The target is immunity protein 51 of a polymorphic toxin system from Aeromicrobium.

Target sequence: MTDAAPFRLWTGDDAPSLVLDCGGTPVDDLVLSRQTEPNGYFWEGVLTLLDPLLADSLELDSEADMFCAYGEISSLDRARVLLEPYVLEPERMASLLDRADAEGIDLDDLADPMPVGRPTLFSRLFRRHG

Starting minibinder sequence: SEELRRQLDEQERKIREVLRVLRALNFPRSYIDKAERILFYIEEAKRNFDRMTERKIKQAVKGNNIMLYRLANRGDRYYEEHKEELQ

Modelled complex:
């Protein structure tokens, strides 16, 4: 791992993507101490809080172990630049968490999927379920 | 709790049905791979259920739902755009 690059930007044959592997960042212990899991959905929430229009412009596809976004390379680079201080600097992340707490924002909830219109082939599986 | 175990069981039922449909309609490999990843996370939470705190189980269930809804929504979009090409 290079010292200055926690994110990976992939531009190969597939659609461009920005990736952060969770579980090895300088802020993990801080986030855990605030009773929050520093998983991929947490980082989607951070992005959404910091720049909701940029977050809306990307296809967010994270997992528990990985933040992942697809989109235009310039938008992905903007997201990397925006998120990187919060990945690397515990005091910067602490301030963000304090802000979210003060505003009543649960960062885990900002990753909620958008509702679809009429249920179709796959989304109908979620109708009438508890 | 029993409710959280019930939710994991229902998540497994849903993803297995999604997988069945994805395979039957010959969706691109990336969709099948993603569904298999979601199943892996569901199975991992079920395997570790007794060793996890309730808070961690709730977080796993929440994450699994996000992945399921996203796959379902993307699958629906892909189907509508390509249904003449799919079986």

All structures and effects on binding described here are computed predictions, not laboratory measurements.

## Variant 1: binder positions 6 and 63

Mutating arginine 6 to methionine and glycine 63 to serine compromises predicted affinity for the target. Position 6 makes no lasting contact in either form. The backbone of binder Gly63 hydrogen-bonds to target Tyr41, whereas serine rests against that residue without the bond. A side chain may crowd this close approach, although the two replacements are not tested separately. The starting design remains the parent sequence.

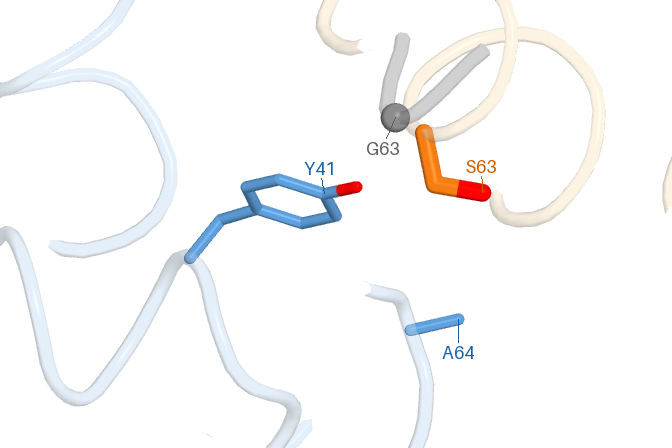
Glycine 63 to serine beside target Tyr41 and Ala64, with the old residue in gray, the new one in orange and the target in blue. Throughout, dashed lines are the polar contacts of just the one model drawn; the text counts only contacts that most of the models share.

## Variant 2: binder positions 41, 67 and 76

Changing tyrosine 41 to lysine, methionine 67 to aspartate and aspartate 76 to glutamate helps predicted binding. Binder Lys41 forms a salt bridge with target Glu63, where tyrosine offered a hydrogen bond and packing. Binder Asp67 gives up methionine's contact with that glutamate and hydrogen-bonds to target Tyr41.

At position 76, the longer glutamate shifts the backbone hydrogen bonds from target Leu121, Phe122 and Ser123 to Thr120, Leu121 and Phe122, and also reaches Pro119. Any of these changes could contribute, and all three replacements enter the parent sequence.

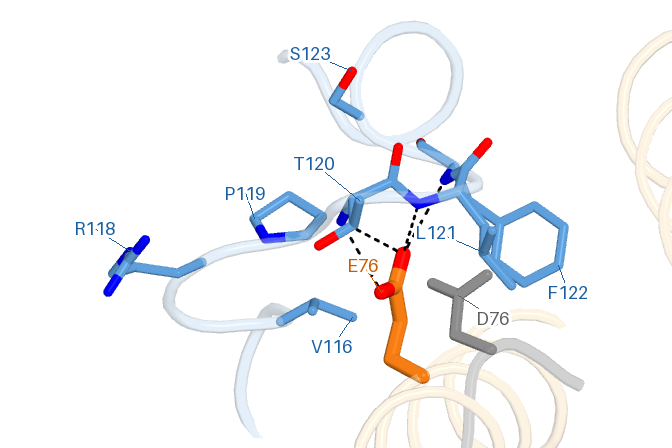
Aspartate 76 to glutamate, with target Val116 and Arg118 through Ser123.

## Variant 3: binder position 66

One would expect the isoleucine 66 to leucine variant to bind the target more tightly than the parent sequence. Both isomers lie against target Tyr41, so the gain may reflect the fit of leucine's more distant branch point or its greater preference for a helix. Elsewhere, binder Lys34 and Arg37 add packing with target Glu63, while binder Arg55 loses its salt bridge to target Glu37. Leu66 is carried forward.

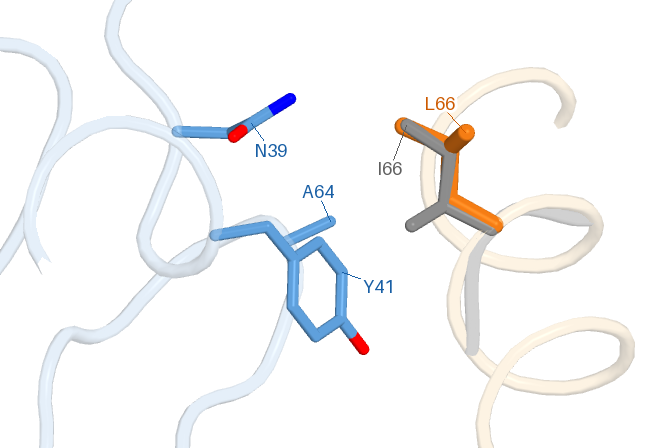
Isoleucine 66 to leucine near target Asn39, Tyr41 and Ala64, with the old binder superimposed on the new pose.

## Variant 4: binder positions 59 and 69

When introduced together, glutamine 59 to serine and tyrosine 69 to isoleucine improve modelled binding. Binder Ser59 hydrogen-bonds to target Glu37, where the parent's glutamine has no stable partner. Position 69 moves from target Met114 to Leu110, a reasonable match for an aliphatic side chain. Binder Lys62 also gains a salt bridge to target Asp108, and the backbone of binder Asp67 bonds to target Tyr41. Both replacements are kept, with their individual contributions unresolved.

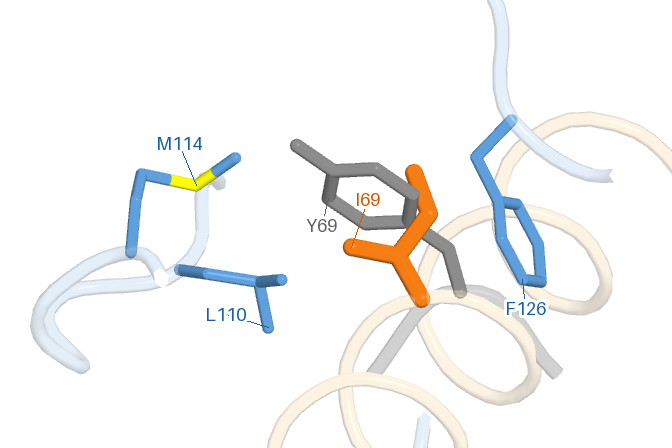
Tyrosine 69 to isoleucine among target Leu110, Met114 and Phe126.

## Variant 5: binder positions 14, 66 and 80

With lysine 14 to glutamine, leucine 66 to valine and glutamate 80 to arginine, the binder is expected to bind much less tightly. Its pose shifts, with Val66 touching target Ala111, Asp112 and Pro113 as well as Tyr41. Binder Arg80 gains hydrogen bonds to the target backbone at Gly117 and Arg118, but position 14 loses its bond to target Leu125. Binder Arg37 and Lys41 also lose their salt bridges to target Asp65, a possible cost of the displacement. The parent sequence is retained.

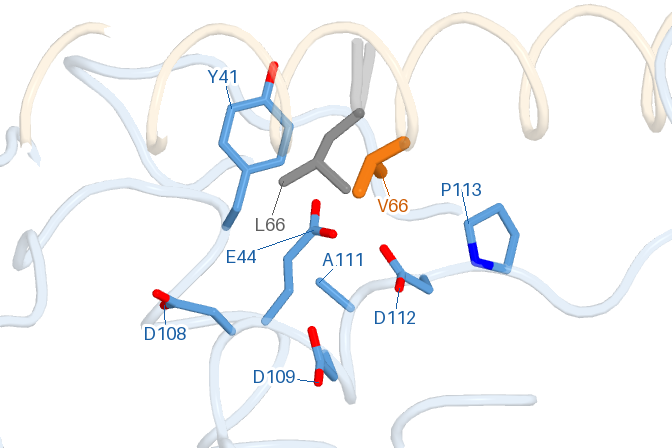
Leucine 66 to valine, with target Tyr41, Ala111, Asp112 and Pro113.

## Variant 6: binder positions 59, 72 and 76

Mutating serine 59 to glutamine, alanine 72 to isoleucine and glutamate 76 to aspartate compromises computed affinity. Binder Gln59 keeps the hydrogen bond to target Glu37, and Ile72 adds target Ser123 to its contacts with Phe122 and Phe126. The shorter Asp76 still bonds to the target loop, but no longer to the backbone of Thr120 and Leu121. Reduced reach at position 76 or crowding at position 72 could be responsible, and none of the replacements is kept.

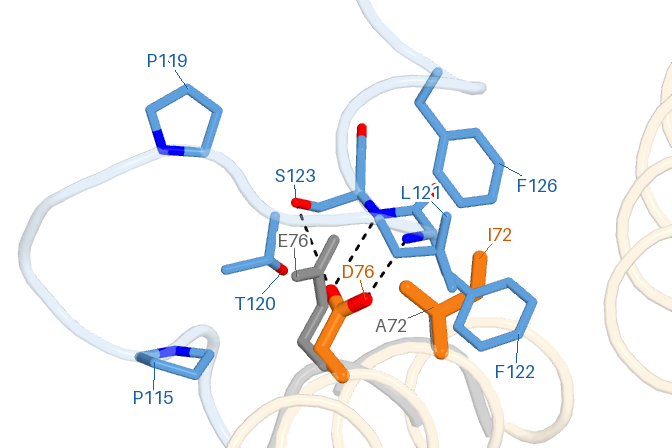
Glutamate 76 to aspartate and alanine 72 to isoleucine, with target Pro119 through Ser123 and Phe126.

## Variant 7: binder position 76

The glutamate 76 to tryptophan change hurts predicted binding. The indole lies against target Pro115, Arg118 and Thr120 but cannot accept backbone hydrogen bonds as the carboxylate does. Binder Leu25, Phe27 and Tyr79 also lose contact with target Leu121. Glutamate may therefore help hold this loop where the binder's nonpolar residues can reach it, and it stays in the parent sequence.

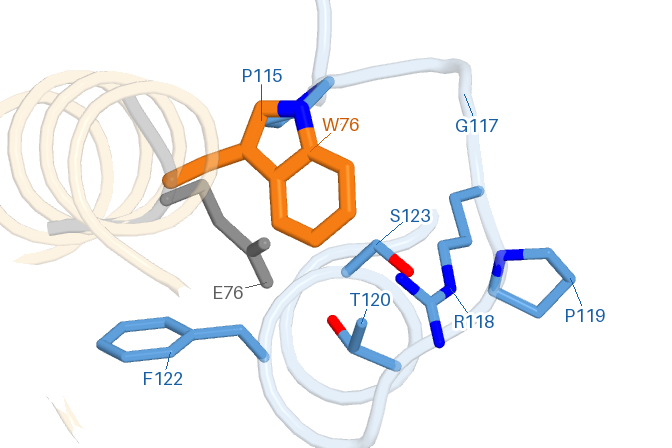
Glutamate 76 to tryptophan beside target Pro115, Arg118 and Thr120.

## Variant 8: binder position 66

One would expect the leucine 66 to tyrosine variant to bind far more weakly than the parent sequence. The ring keeps contact with target Tyr41 and extends to Asp112 and Pro113. However, binder Asp67 loses its backbone bond to target Tyr41, and binder Leu68 and Ile69 separate from target Phe126 and Leu110, respectively. The aromatic group appears to disturb the fit of its neighbors, and leucine is retained.

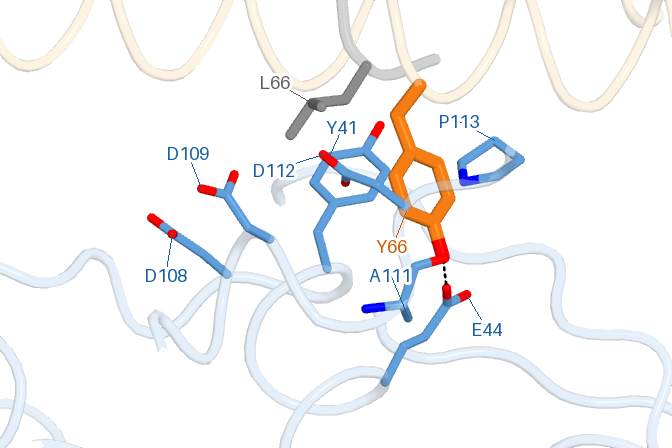
Leucine 66 to tyrosine near target Tyr41, Asp112 and Pro113.

## Variant 9: binder positions 14, 70 and 79

When introduced into this binder, lysine 14 to isoleucine, arginine 70 to tyrosine and tyrosine 79 to asparagine severely impair modelled binding. Binder Arg70 forms salt bridges with target Glu44 and Asp112 and bonds to the backbone of Ser62, whereas tyrosine supplies only packing. Position 14 trades a hydrogen bond for nonpolar contact with target Leu125 and Phe126, and position 79 still touches target Leu121. The lost charge at position 70 is a plausible cause, though not an isolated one. The variant is set aside.

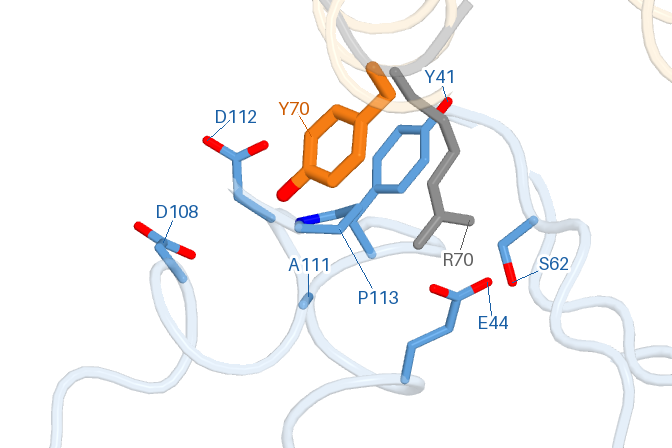
Arginine 70 to tyrosine, with target Tyr41, Glu44, Ser62 and Asp112.

## Variant 10: binder positions 41, 63 and 68

With lysine 41 to histidine, glycine 63 to leucine and leucine 68 to valine, the binder is expected to bind far less tightly. It cannot be placed reliably on the target, so its new contacts are unknown. In the parent sequence, Lys41 pairs with target Glu63 and Asp65, Gly63 grazes target Ala64, and Leu68 meets target Phe126. Lost charge, added bulk and shortened reach, respectively, are all possible explanations. The parent sequence stands.

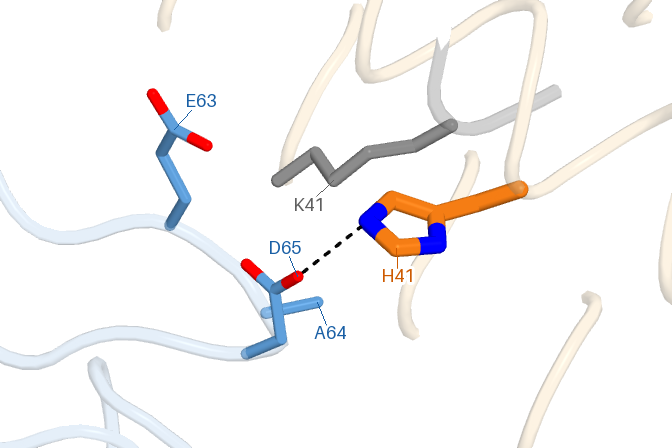
Lysine 41 to histidine, with target Glu63, Ala64 and Asp65.

## Variant 11: binder positions 67 and 72

Mutating aspartate 67 to asparagine and alanine 72 to lysine greatly compromises predicted affinity. The modelled complex is too uncertain to assign contacts. In the parent sequence, Asp67 hydrogen-bonds to target Tyr41 and the Ala64 backbone, while Ala72 sits against target Phe122 and Phe126. An amide could upset those bonds, and a long charged chain probably suits the aromatic patch poorly. Neither replacement is adopted.

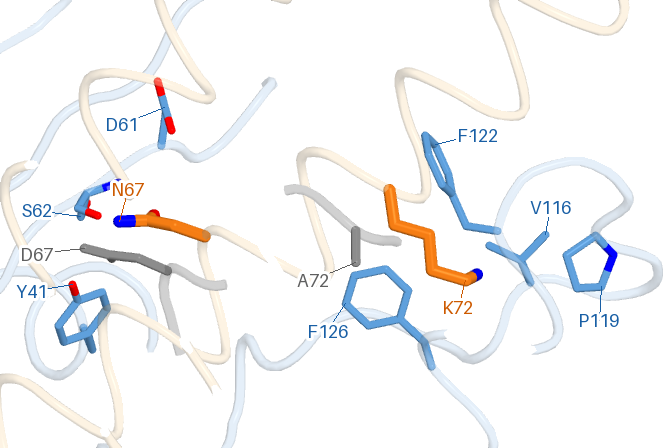
Aspartate 67 to asparagine and alanine 72 to lysine, with target Tyr41, Ser62, Phe122 and Phe126.

## Variant 12: binder positions 69, 74 and 76

Changing isoleucine 69 to phenylalanine, arginine 74 to isoleucine and glutamate 76 to tryptophan hurts computed binding badly. The binder moves, and its Phe69 only brushes the target. Binder Ile74 has no persistent contact, giving up arginine's salt bridges to target Asp61 and Asp112, and Trp76 again lacks glutamate's hydrogen bonds. The decline exceeds that of tryptophan alone, suggesting an added cost at position 69, position 74 or both. The parent sequence is unchanged.

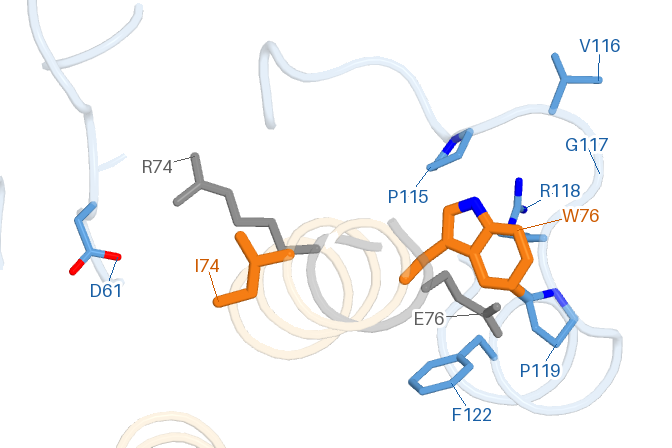
Glutamate 76 to tryptophan and arginine 74 to isoleucine, with target Asp61, Arg118, Pro119 and Phe122.

## Variant 13: binder position 73

One would expect the asparagine 73 to lysine variant to bind much more weakly than the parent sequence. Asparagine simply rests on target Pro115, whereas lysine adds a salt bridge to Asp112, backbone hydrogen bonds and wider packing. Farther along the helix, however, binder Ser59 and Lys62 lose their links to target Glu37 and Asp108, and binder Asp67 loses its backbone bond to target Tyr41. The local gains seem to come at the expense of the overall fit, so Asn73 stays.

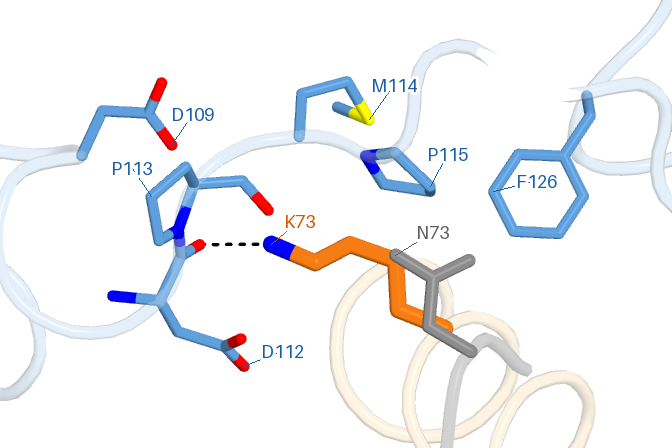
Asparagine 73 to lysine beside target Asp112 through Pro115 and Phe126.

## Variant 14: binder position 66

When introduced into this binder, leucine 66 to phenylalanine sharply impairs predicted binding. The ring touches target Tyr41, Asp109 and Ala111 through Pro113, and the pose changes. Binder Lys41 loses its salt bridges to target Glu63 and Asp65, and binder Arg37 also parts from Asp65. Like valine and tyrosine here, phenylalanine contacts target Asp112 and Pro113, which suggests that leucine's shape matters more than added contact. The replacement is discarded.

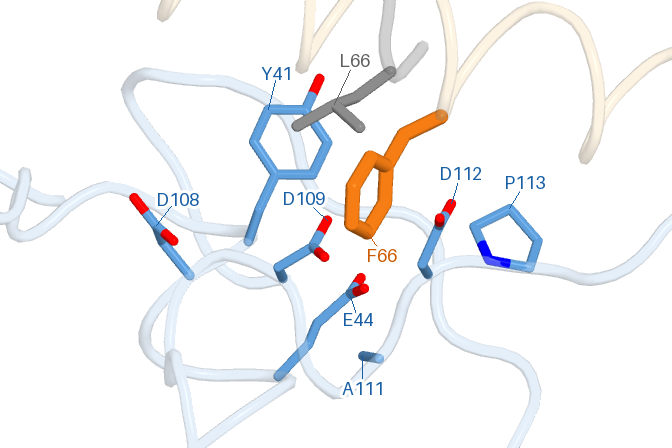
Leucine 66 to phenylalanine, with target Tyr41, Asp109 and Ala111 through Pro113.

## Variant 15: binder position 69

With isoleucine 69 to leucine, the binder is expected to bind about as tightly as before. Either side chain lies against target Leu110, and the other contacts are unchanged. This site appears less sensitive to branching than position 66. With no clear gain, the parent sequence keeps isoleucine.

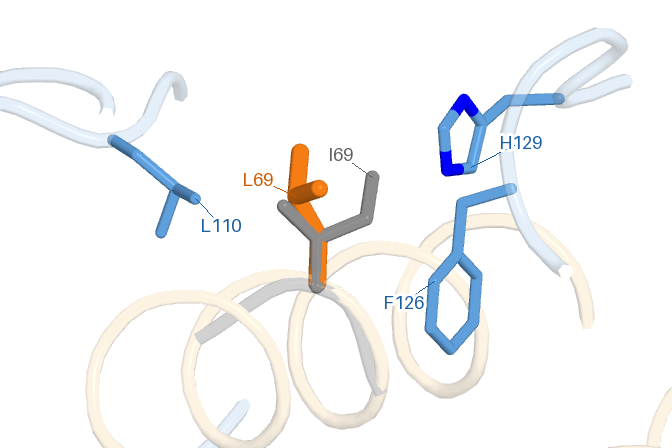
Isoleucine 69 to leucine near target Leu110, Phe126 and His129.

## Variant 16: binder position 74

The arginine 74 to lysine mutation compromises modelled affinity. Lysine preserves the salt bridge to target Asp61 and the bond to the Leu60 backbone, but pairs with Glu59 in place of Asp112. Binder Ile69 also loses contact with target Leu110. Positive charge alone seems insufficient, perhaps because arginine's broad guanidinium group can span separate target loops. Arg74 is retained.

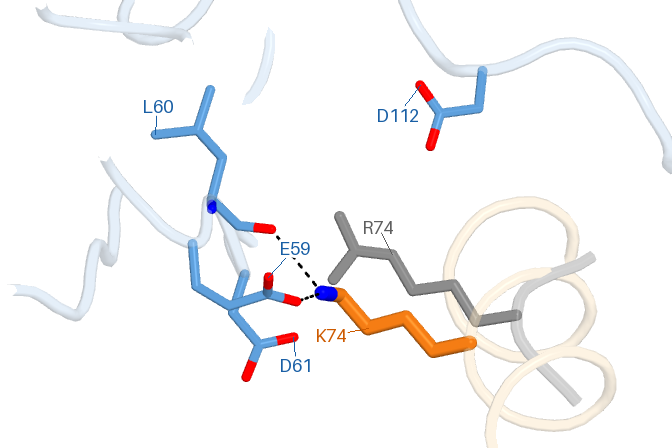
Arginine 74 to lysine among target Glu59, Leu60, Asp61 and Asp112.

## Variant 17: binder positions 25, 37 and 76

Changing leucine 25 to asparagine, arginine 37 to leucine and glutamate 76 to alanine hurts predicted binding. Binder Asn25 scarcely reaches target Leu121, and Leu37 cannot form arginine's salt bridges to target Glu63 and Asp65. Binder Ala76 touches target Pro115 and Phe122 without bonding to the loop backbone. Each replacement removes a chemically matched contact, so the cost may be shared. None is carried forward.

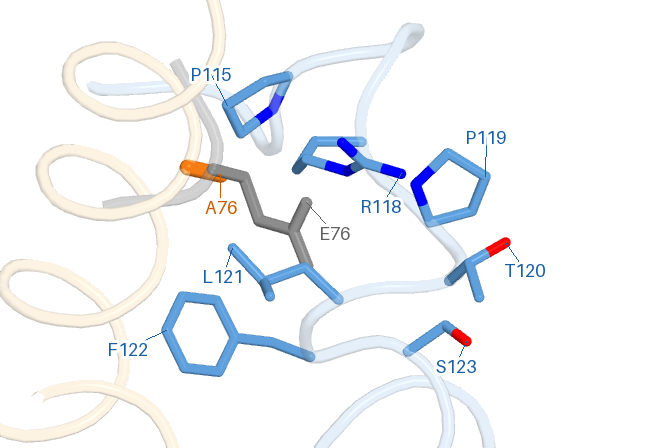
Glutamate 76 to alanine, with target Pro115 and Arg118 through Ser123.

## Variant 18: binder position 67

One would expect the aspartate 67 to alanine variant to bind far more weakly than the parent sequence. No dependable arrangement of the complex emerges. Alanine removes the carboxylate from a residue that hydrogen-bonds to target Tyr41 and the Ala64 backbone. Because this is the only replacement, Asp67 appears to be an important anchor despite lying near the like charge of target Glu63. It remains in the parent sequence.

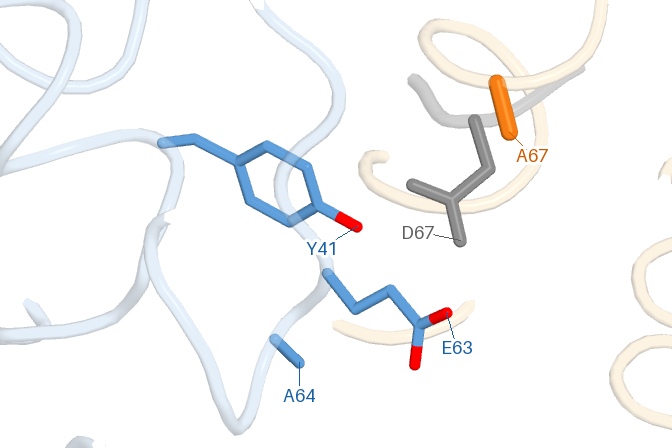
Aspartate 67 to alanine, with target Tyr41, Glu63 and Ala64.

## Variant 19: binder positions 34, 37 and 62

When introduced together, lysine 34 to arginine, arginine 37 to lysine and lysine 62 to arginine impair computed binding. Salt bridges to target Asp61, Glu63 and Asp108 persist. However, position 34 loses its bond to the backbone of target Asp61, position 37 no longer pairs with target Asp65, and position 62 leaves target Glu37. Since charge is conserved, side-chain geometry probably matters at one or more of these sites. The replacements are not kept.

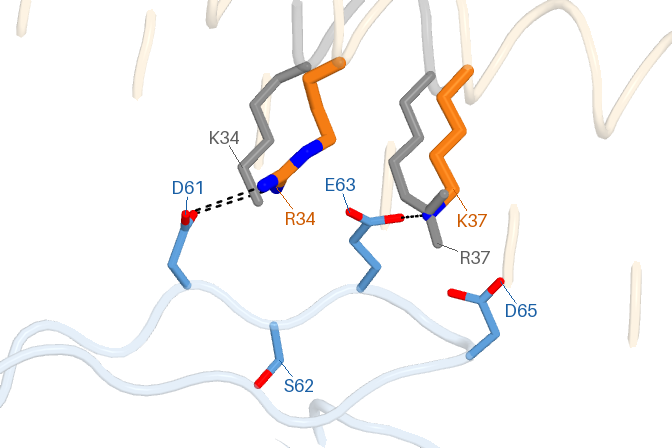
Lysine 34 to arginine and arginine 37 to lysine, with target Asp61, Ser62, Glu63 and Asp65.

## Overall design and target preferences

The best design is variant 4, which is predicted to bind far better than the starting sequence. It carries tyrosine 41 to lysine, glutamine 59 to serine, isoleucine 66 to leucine, methionine 67 to aspartate, tyrosine 69 to isoleucine and aspartate 76 to glutamate.

Final sequence: SEELRRQLDEQERKIREVLRVLRALNFPRSYIDKAERILFKIEEAKRNFDRMTERKIKSAVKGNNLDLIRLANRGERYYEEHKEELQ

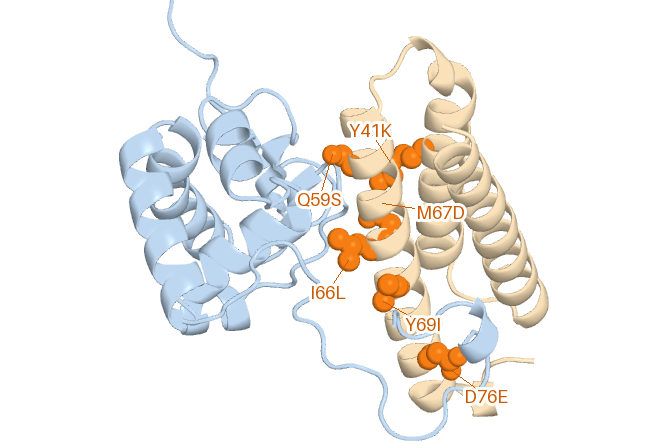
The whole final complex, with the target in pale blue, the binder in pale orange and the side chains that differ from the start as orange spheres.

The predictions favor an interface centered on the binder's third helix. Single replacements give the clearest support for Leu66 against target Tyr41, Asp67 bonded to target Tyr41 and Ala64, and Asn73 rather than lysine beside target Pro115. They also support Arg74 between target Asp61 and Asp112, Glu76 on the backbone of target Thr120 through Phe122, and either isoleucine or leucine at position 69 against target Leu110. The evidence for binder Ser59, Arg70 and small residues at positions 63 and 72 is less direct, because it comes from combined replacements.

Around this core, the favored design directs basic Lys34, Arg37 and Lys41 from its second helix toward the target's acidic Asp61, Glu63 and Asp65. Nonpolar binder residues, including Val18, Val21, Leu22, Leu25, Phe27 and Leu68, cover target Leu121, Phe122 and Phe126.

The predictions disfavor aromatic rings at binder position 66, loss of the carboxylate at position 67 or 76, and treating arginine and lysine as interchangeable. They also weigh against larger side chains that gain local contacts while loosening the rest of the interface.